User: The target is an AMP-binding enzyme C-terminal domain-containing protein from an unclassified Streptomyces.

Target sequence: MDEVAAALRDLPGLKDIAVVSVPAPGAEGNRICAAYVPLPGSGPTPAQLRTALAAKLPQYMLPSQWRAYESLPLNANGKIDHLAVRQAFLNERIG

Starting nanobody, numbered sequentially: QVQLVESGGGLVQAGGSLRLSCAASGFIDSLGGSHWYRQAPGKEREWVAAISRSLGLTHYADSVKGRFTISRDNAKNTVYLQMNSLKPEDTAVYYCNVKAGISYLDYERYWGQGTQVTVSS

Backbone model:
């Protein structure tokens, strides 16, 4: 997870990022999900971002789902609320 | 702690060029990509350009694409912004910004003090 977060912080088209681990259907292993806030301009697409990450990370570390936000939720300390981000991905996974 | 120092600002005629530098020091092991922002008087700070530290990617705001070039020297931990074909609308304080990992998945943003760029018509 730290390697994924470090690689995401290096991507130039993203204002903010959060990476979370979400249970896969059947509770056998986890999926990596990335929430992000894009920067303006004609920048890289999610497909281009995944391709760039694949040069640095093994395939199983690549986020399988990307979700764009206008802003990421913050906790009481003003930091990104990773639990809220994880719950948002869980709420959308009806399988 | 990460410290960022911008330099290279100044007064230039429209159509001229300037090169800004942003030198990073301190705990630089967890640095992500580098960004330039600018803030004109009475306006909100706006993003200008970004470069990855290790992925070979750049990204530019539409208002500067084709005129500005961001680059880096990893040995010096320095990022540059080459600004060509400058317009009066480019007048602003320019700031560099990085994210640095601080624990597990958290990061902090670090800002330089800024460098003034003034483009006269």
């Amino acid at each position: 997870m730290d390697e994924v977060a470090a690689a995401l912080r290096d991507l130039p088209g993203l204002k903010d990022i959060a990476v979370v681990s979400v249970p896969a259907p059947g509770a056998e292993g986890n999926r990596i999900c990335a929430a992000y806030v894009p920067l303006p301009g004609s920048g890289p697409t999610p497909a281009q971002l995944r391709t760039a990450l694949a040069a640095k990370l093994p395939q199983y570390m690549l986020p399988s789902q990307w979700r764009a936000y206008e802003s990421l939720p913050l906790n009481a300390n003003g930091k990104i609320d990773h639990l809220a981000v994880r719950q948002a991905f869980l709420n959308e996974r009806i399988g | 702690q990460v410290q960022l120092v911008e330099s290279g600002g100044g007064l230039v005629q429209a159509g001229g060029s300037l090169r800004l530098s942003c030198a990073a020091s301190g705990f630089i092991d967890s640095l992500g990509g580098s960004h330039w922002y600018r803030q004109a008087p009475g306006k909100e700070r706006e993003w200008v350009a970004a470069i990855s530290r290790s992925l070979g990617l750049t990204h530019y705001a539409d208002s500067v694409k084709g005129r500005f070039t961001i680059s880096r020297d990893n040995a010096k931990n320095t990022v540059y912004l080459q600004m060509n074909s400058l317009k009066p609308e480019d007048t602003a304080v320019y700031y560099c910004n990085v994210k640095a990992g601080i624990s597990y998945l958290d990061y902090e943003r670090y800002w330089g003090q800024g460098t003034q760029v003034t483009v006269s018509s």

Advisor: All structures and binding outcomes here are computed predictions, not experimental measurements.

User: The binder's Gly32 grazes target Arg9 and Asp10. Its Tyr107 packs against target Arg9, Ile17 and Ile80 and hydrogen-bonds to Asp16 and the Ile17 backbone. Does p.Gly32Asn with p.Tyr107Ile impair binding?

Advisor: Yes, predicted binding is impaired. Both new side chains pack only against target Arg9. Isoleucine lacks tyrosine's reach and hydroxyl, a likely cost, though Asn32 may contribute.

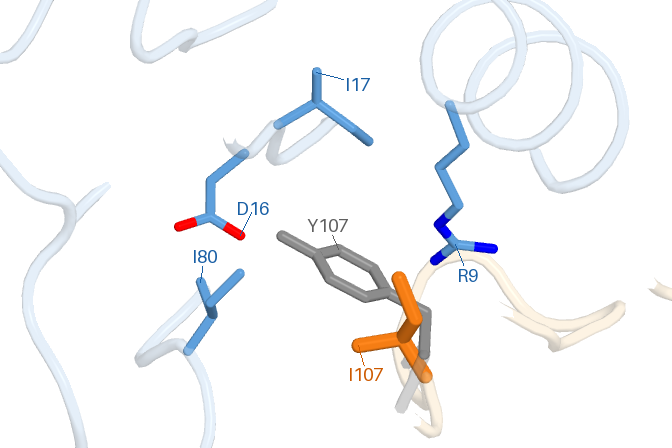
p.Tyr107Ile near target Arg9, Asp16, Ile17 and Ile80, with the old side chain gray, the new one orange and target residues blue. In every panel, a dashed line is a polar contact in that particular model; the description keeps to bonds found in a majority of the models.

User: In CDR3, Gly101 brushes target Arg9, and Tyr104 brushes target Met1 and Asp2. Do p.Gly101Ala and p.Tyr104Gly weaken or strengthen binding?

Advisor: They strengthen it in the model, and this mutant becomes the incumbent, the design to build on. Ala101 still brushes target Arg9, and Gly104 just Asp2. The contacts don't explain the gain; perhaps the loop settles more easily.

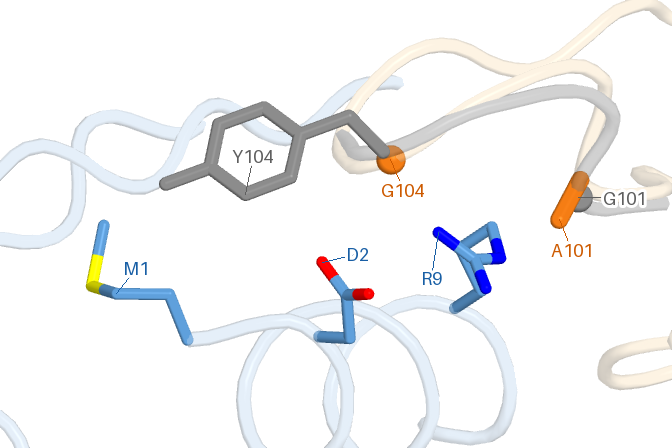
p.Tyr104Gly and p.Gly101Ala near target Met1, Asp2 and Arg9.

User: Binder Ile51 and Gly104 lie at the fringe of target Pro12 and Asp2, respectively. Does the p.Ile51Leu, p.Gly104Ser mutant lose affinity?

Advisor: Yes, predicted affinity is lost. Leu51 stays peripheral, while Ser104 hydrogen-bonds to target Asp2. Glycine's flexibility may matter more than that bond, or Leu51 may disturb CDR2.

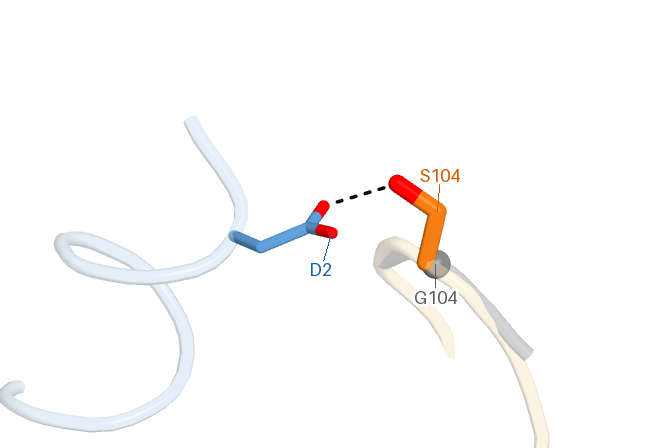
p.Gly104Ser beside target Asp2.

User: Gly33 in CDR1 bonds backbone to backbone with target Arg9. Binder Arg109 bonds to the target's Lys15 backbone and forms a salt bridge with Asp16. Are p.Gly33Ala and p.Arg109Lys likely to hurt the interaction?

Advisor: No, they are predicted to help, giving a new incumbent. Ala33 keeps its bond, packs against target Asp10 and bonds to it through its backbone. Lys109 preserves arginine's contacts. The added methyl plausibly improves the fit, but either substitution could be responsible.

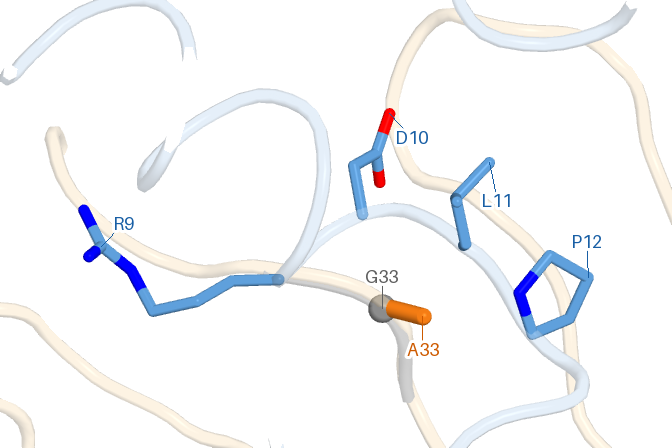
p.Gly33Ala near target Arg9, Asp10, Leu11 and Pro12.

User: Binder Ile51 grazes target Pro12, and Tyr107 both packs and hydrogen-bonds around target Ile17. Is p.Ile51Val with p.Tyr107Phe expected to enhance or reduce affinity?

Advisor: It is expected to reduce it. Val51 remains marginal. Phe107 packs against target Arg9 and Ile80 but loses Asp16 and Ile17, suggesting that the hydroxyl helps anchor the ring.

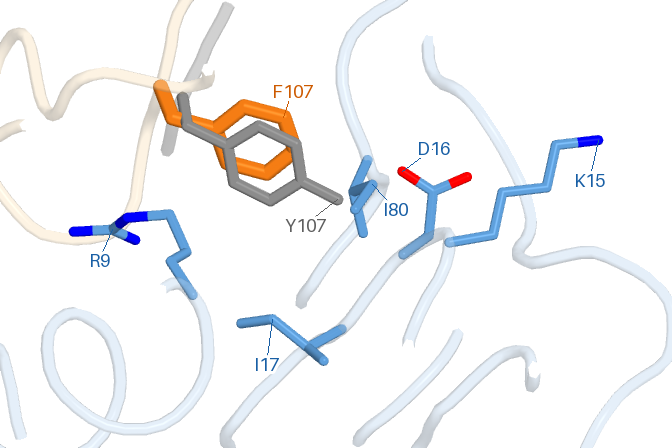
p.Tyr107Phe near target Arg9, Lys15, Asp16, Ile17 and Ile80.

User: Ser54 in CDR2 bonds to target Asp10 through backbone and side chain; binder Ser103 has no stable contact. Do p.Ser54Lys and p.Ser103Gly impair binding?

Advisor: No, predicted binding is about the same, so the incumbent stays. Lys54's backbone bonds to target Asp10 and Lys56, while Gly103 remains free. The serine hydroxyl seems dispensable.

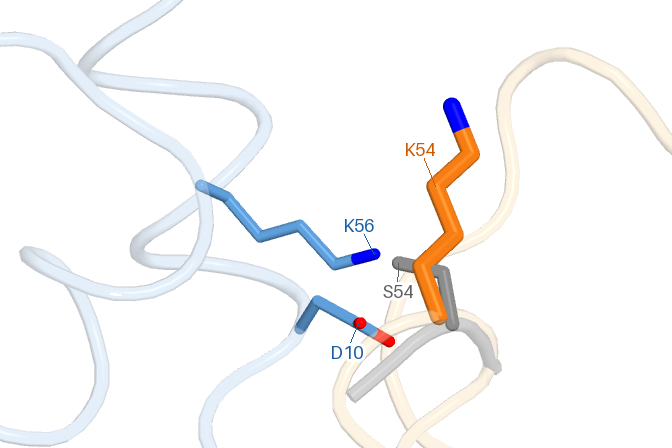
p.Ser54Lys beside target Asp10 and Lys56.

User: Binder Leu105 rests against target Met1 and His82, and Tyr107 reaches target Asp16, Ile17 and Ile80. Do p.Leu105His and p.Tyr107Trp weaken or strengthen binding?

Advisor: They weaken predicted binding greatly. His105 makes no lasting contact, and Trp107 lies against target Ala6 and Arg9 without tyrosine's hydrogen bonds. Histidine may be too polar for its patch, and tryptophan too bulky.

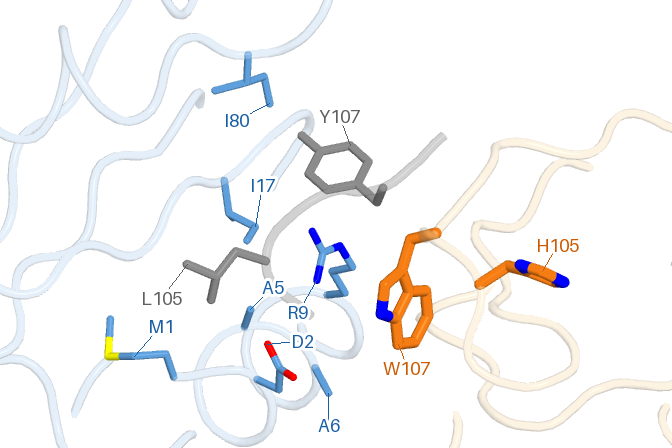
p.Tyr107Trp and p.Leu105His near target Met1, Asp2, Arg9, Ile17 and Ile80.

User: Binder Ser52 packs against target Asp10, and Ser54 hydrogen-bonds to it. Does the p.Ser52Leu, p.Ser54Arg mutant lose affinity?

Advisor: Yes, predicted affinity falls sharply, and no reliable binding arrangement emerges. Since position 54 tolerates a long lysine, Leu52 crowding the target's aspartate is the likelier cause.

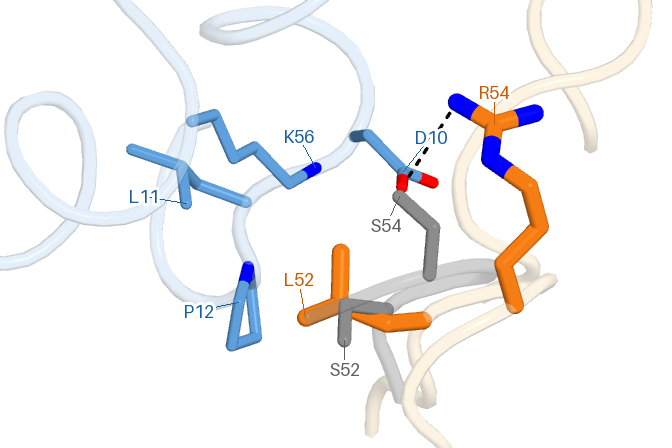
p.Ser54Arg and p.Ser52Leu near target Asp10, Leu11, Pro12 and Lys56.

User: Binder Thr58 skims target Pro12, and Asp106 hydrogen-bonds to target His82. Are p.Thr58Ile and p.Asp106Thr likely to hurt the interaction?

Advisor: No, the predicted interaction stays about level, and neither is kept. Ile58 still skims target Pro12, and Thr106 only grazes Arg9 and His82, so that hydrogen bond appears nonessential.

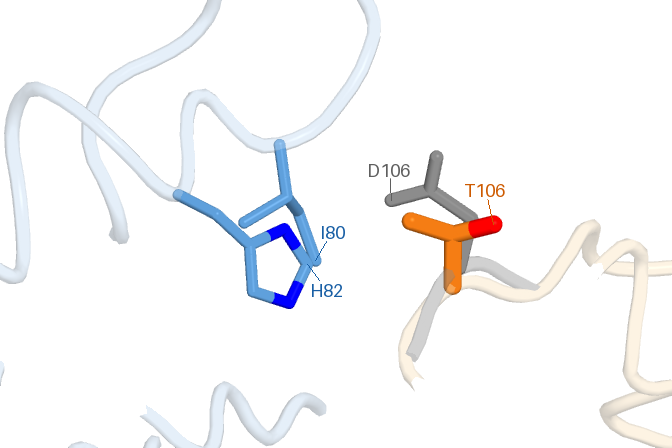
p.Asp106Thr near target Ile80 and His82.

User: Binder Asp106 bonds to target His82, and Lys109 engages target Lys15 and Asp16. Is p.Asp106Ala with p.Lys109Ile expected to enhance or reduce affinity?

Advisor: A reduction is expected. Neither new residue holds a contact, and binder Tyr107 loses target Ile17. Given the tolerance at 106, removing the positive charge facing target Asp16 probably matters more.

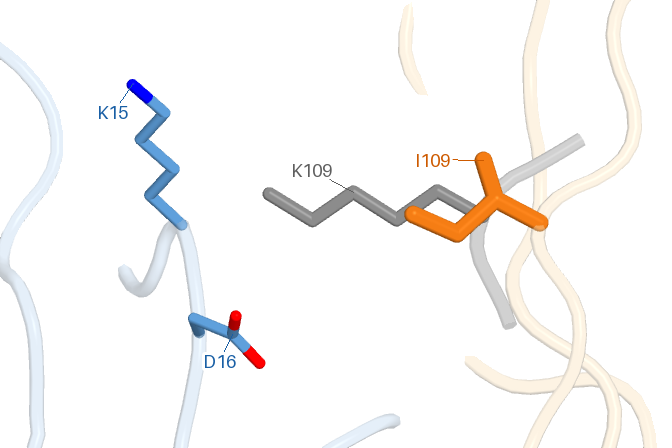
p.Lys109Ile near target Lys15 and Asp16.

User: Binder Ser54 bonds to target Asp10, while Gly104 lightly touches target Asp2 and Arg9. Do p.Ser54Thr and p.Gly104Tyr impair binding?

Advisor: Yes, modelled binding is impaired. Thr54 adds a bond to target Lys56. Tyr104 packs against target Met1 and Asp2, its backbone bonding to Arg9. However, binder Lys99 loses target Arg9 and Leu14, and Leu105 loses Met1, so the ring may displace its neighbors.

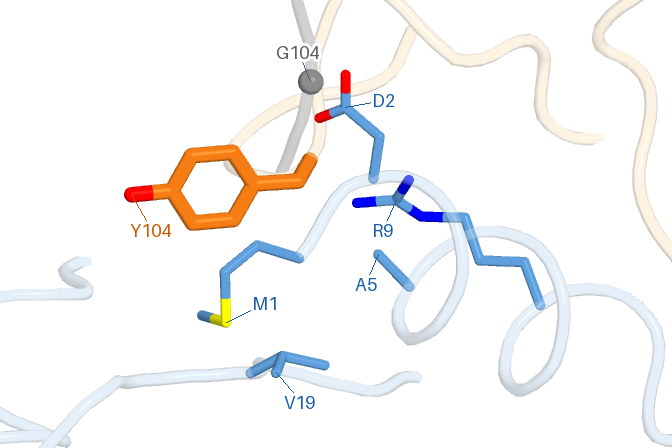
p.Gly104Tyr near target Met1, Asp2, Ala5, Arg9 and Val19.

User: Binder Ile102 packs against target Lys79, and Gly104 sits near target Asp2 and Arg9. Do p.Ile102Pro and p.Gly104Tyr weaken or strengthen binding?

Advisor: They weaken it substantially in the prediction. Pro102 leaves target Lys79, Tyr104 again lies against Met1 and Asp2, and binder Lys99 loses the same contacts. Proline's rigid backbone may compound a distortion of CDR3.

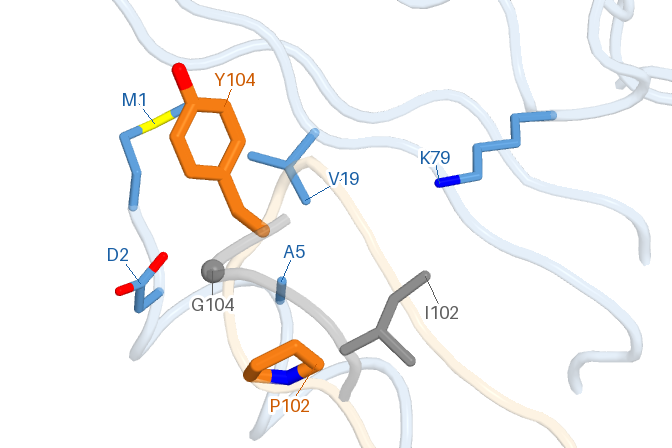
p.Gly104Tyr and p.Ile102Pro near target Met1, Asp2 and Lys79.

User: Binder Ala33 bonds to target Arg9 and Asp10 and packs against the latter; Leu57 covers target Pro12. Does the p.Ala33Gly, p.Leu57Phe mutant lose affinity?

Advisor: Yes, computed affinity drops. Gly33 retains the bonds but not the packing, while Phe57 touches target Pro12 and Ala52. This again suggests a useful methyl at 33, although the phenylalanine could also be costly.

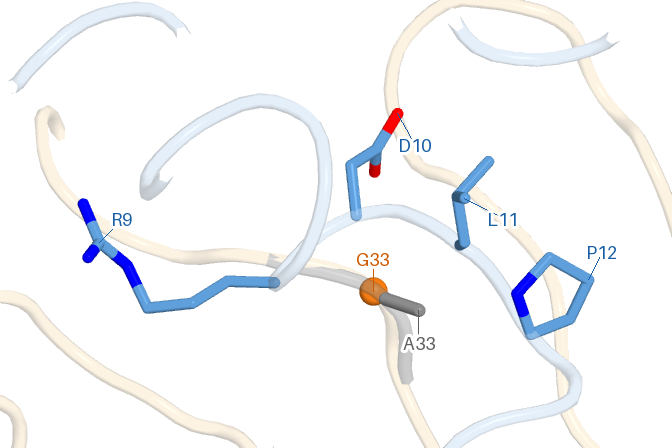
p.Ala33Gly near target Arg9, Asp10, Leu11 and Pro12.

User: Binder Gly32 borders target Arg9 and Asp10, and Ala50 sits against target Pro12. Are p.Gly32Asn and p.Ala50Trp likely to hurt the interaction?

Advisor: Yes, they are predicted to hurt it badly, leaving no dependable model of the complex. The earlier Asn32 mutant still docks, so tryptophan probably overfills the space that receives target Pro12.

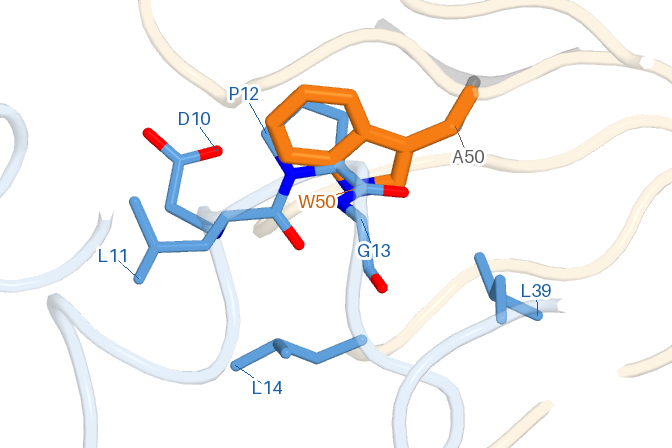
p.Ala50Trp laid onto the earlier design's pose, near target Asp10, Pro12, Gly13 and Leu39.

User: Binder Leu105 contacts target Met1 and His82, and Lys109 pairs with target Asp16 and the Lys15 backbone. Is p.Leu105Phe with p.Lys109Arg expected to enhance or reduce affinity?

Advisor: It is expected to be reducing. Phe105 adds packing with target Ala5 and Val19, and Arg109 matches lysine's contacts. Those contacts leave the loss unexplained.

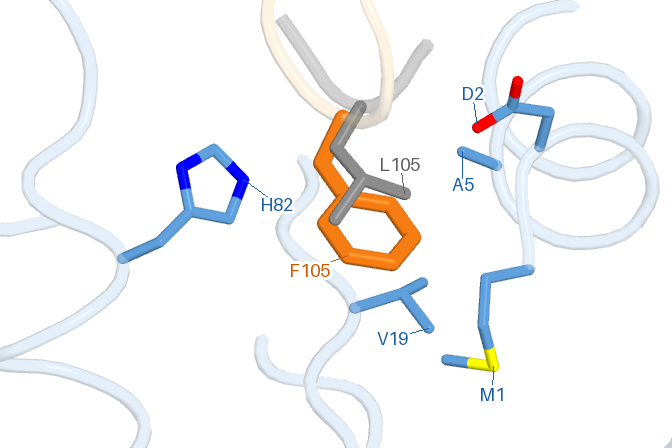
p.Leu105Phe near target Met1, Asp2, Ala5, Val19 and His82.

User: Binder Gly32 just reaches target Arg9 and Asp10, and Asp106 bonds to target His82. Do p.Gly32Leu and p.Asp106Leu impair binding?

Advisor: Yes, predicted binding is severely impaired, and the binder cannot be placed with confidence. Position 32 may need glycine's small size or backbone freedom, though Leu106 could share the blame.

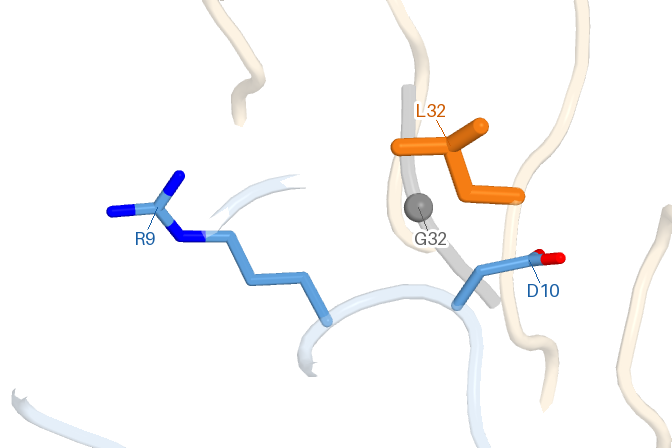
p.Gly32Leu near target Arg9 and Asp10.

User: Ser34 in CDR1 has no persistent target contact, and binder Ser54 bonds to target Asp10. Do p.Ser34Val and p.Ser54Lys weaken or strengthen binding?

Advisor: They strengthen predicted binding, and this mutant becomes the incumbent. Lys54 packs against target Asp10 and keeps its backbone bond. Binder Ser52 gains bonds to that aspartate's side chain and backbone, though Glu108 loses a salt bridge with target Lys79. Since the earlier Lys54 mutant is neutral, Val34 may help by supporting the loops, despite making no stable target contact.

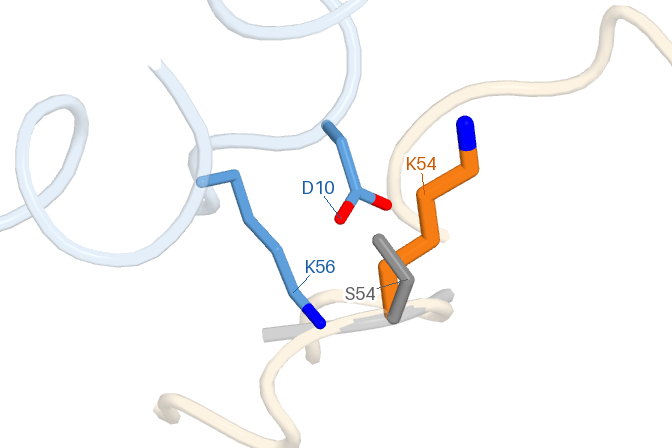
p.Ser54Lys beside target Asp10 and Lys56.

User: Binder Leu55 leans on target Lys56, and Ala101 grazes target Arg9. Does the p.Leu55Gln, p.Ala101Tyr mutant lose affinity?

Advisor: Yes, the predicted loss is large. Gln55 keeps target Lys56 and adds a backbone bond to Asp10, while Tyr101 packs against Arg9. But binder Ala33 loses target Asp10, and Ser52 loses its bond to that residue's backbone, suggesting a shifted fit.

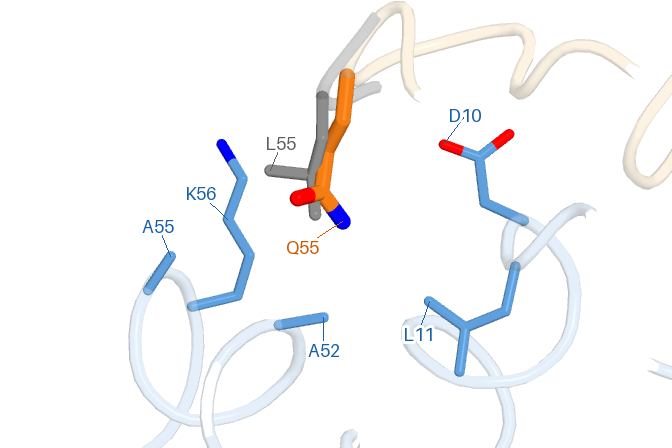
p.Leu55Gln near target Asp10, Leu11, Ala52, Ala55 and Lys56.

User: Which design comes out best?

Advisor: The incumbent carrying p.Gly33Ala, p.Ser34Val, p.Ser54Lys, p.Gly101Ala, p.Tyr104Gly and p.Arg109Lys. It is predicted to bind far better than the start, with a confidently modelled interface.

Final sequence: QVQLVESGGGLVQAGGSLRLSCAASGFIDSLGAVHWYRQAPGKEREWVAAISRKLGLTHYADSVKGRFTISRDNAKNTVYLQMNSLKPEDTAVYYCNVKAAISGLDYEKYWGQGTQVTVSS

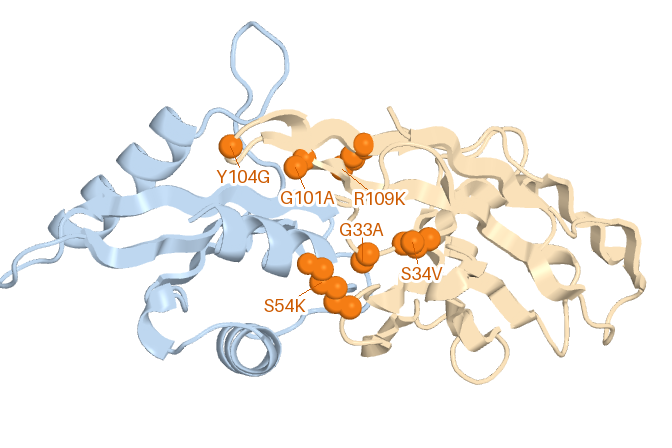
The final complex, with the target pale blue, the binder pale orange and side chains that differ from the start as orange spheres.

User: What does this target want from a binder?

Advisor: The predictions favor a close fit around target Arg9, Asp10 and Pro12, using small residues at binder positions 32, 33, 50 and 52 and backbone hydrogen bonds from 33, 53 and 54. The best design pairs Val34 with Lys54 and covers target Pro12 with Leu57 and His59.

In CDR3, they favor Tyr107, whose ring packs against target Arg9, Ile17 and Ile80 while its hydroxyl supplies hydrogen bonds. Lysines at 99 and 109 bond to the target backbone at Leu14 and Lys15, with Lys109 also countering Asp16. Leucine suits 105, against target Met1 and His82, and small residues suit 101 and 104.

They disfavor bulk at the small positions, proline at 102, replacing Tyr107 and removing the charge at 109. Because substitutions come in pairs, each preference is an inference, and extra contacts alone often fail to improve predicted binding.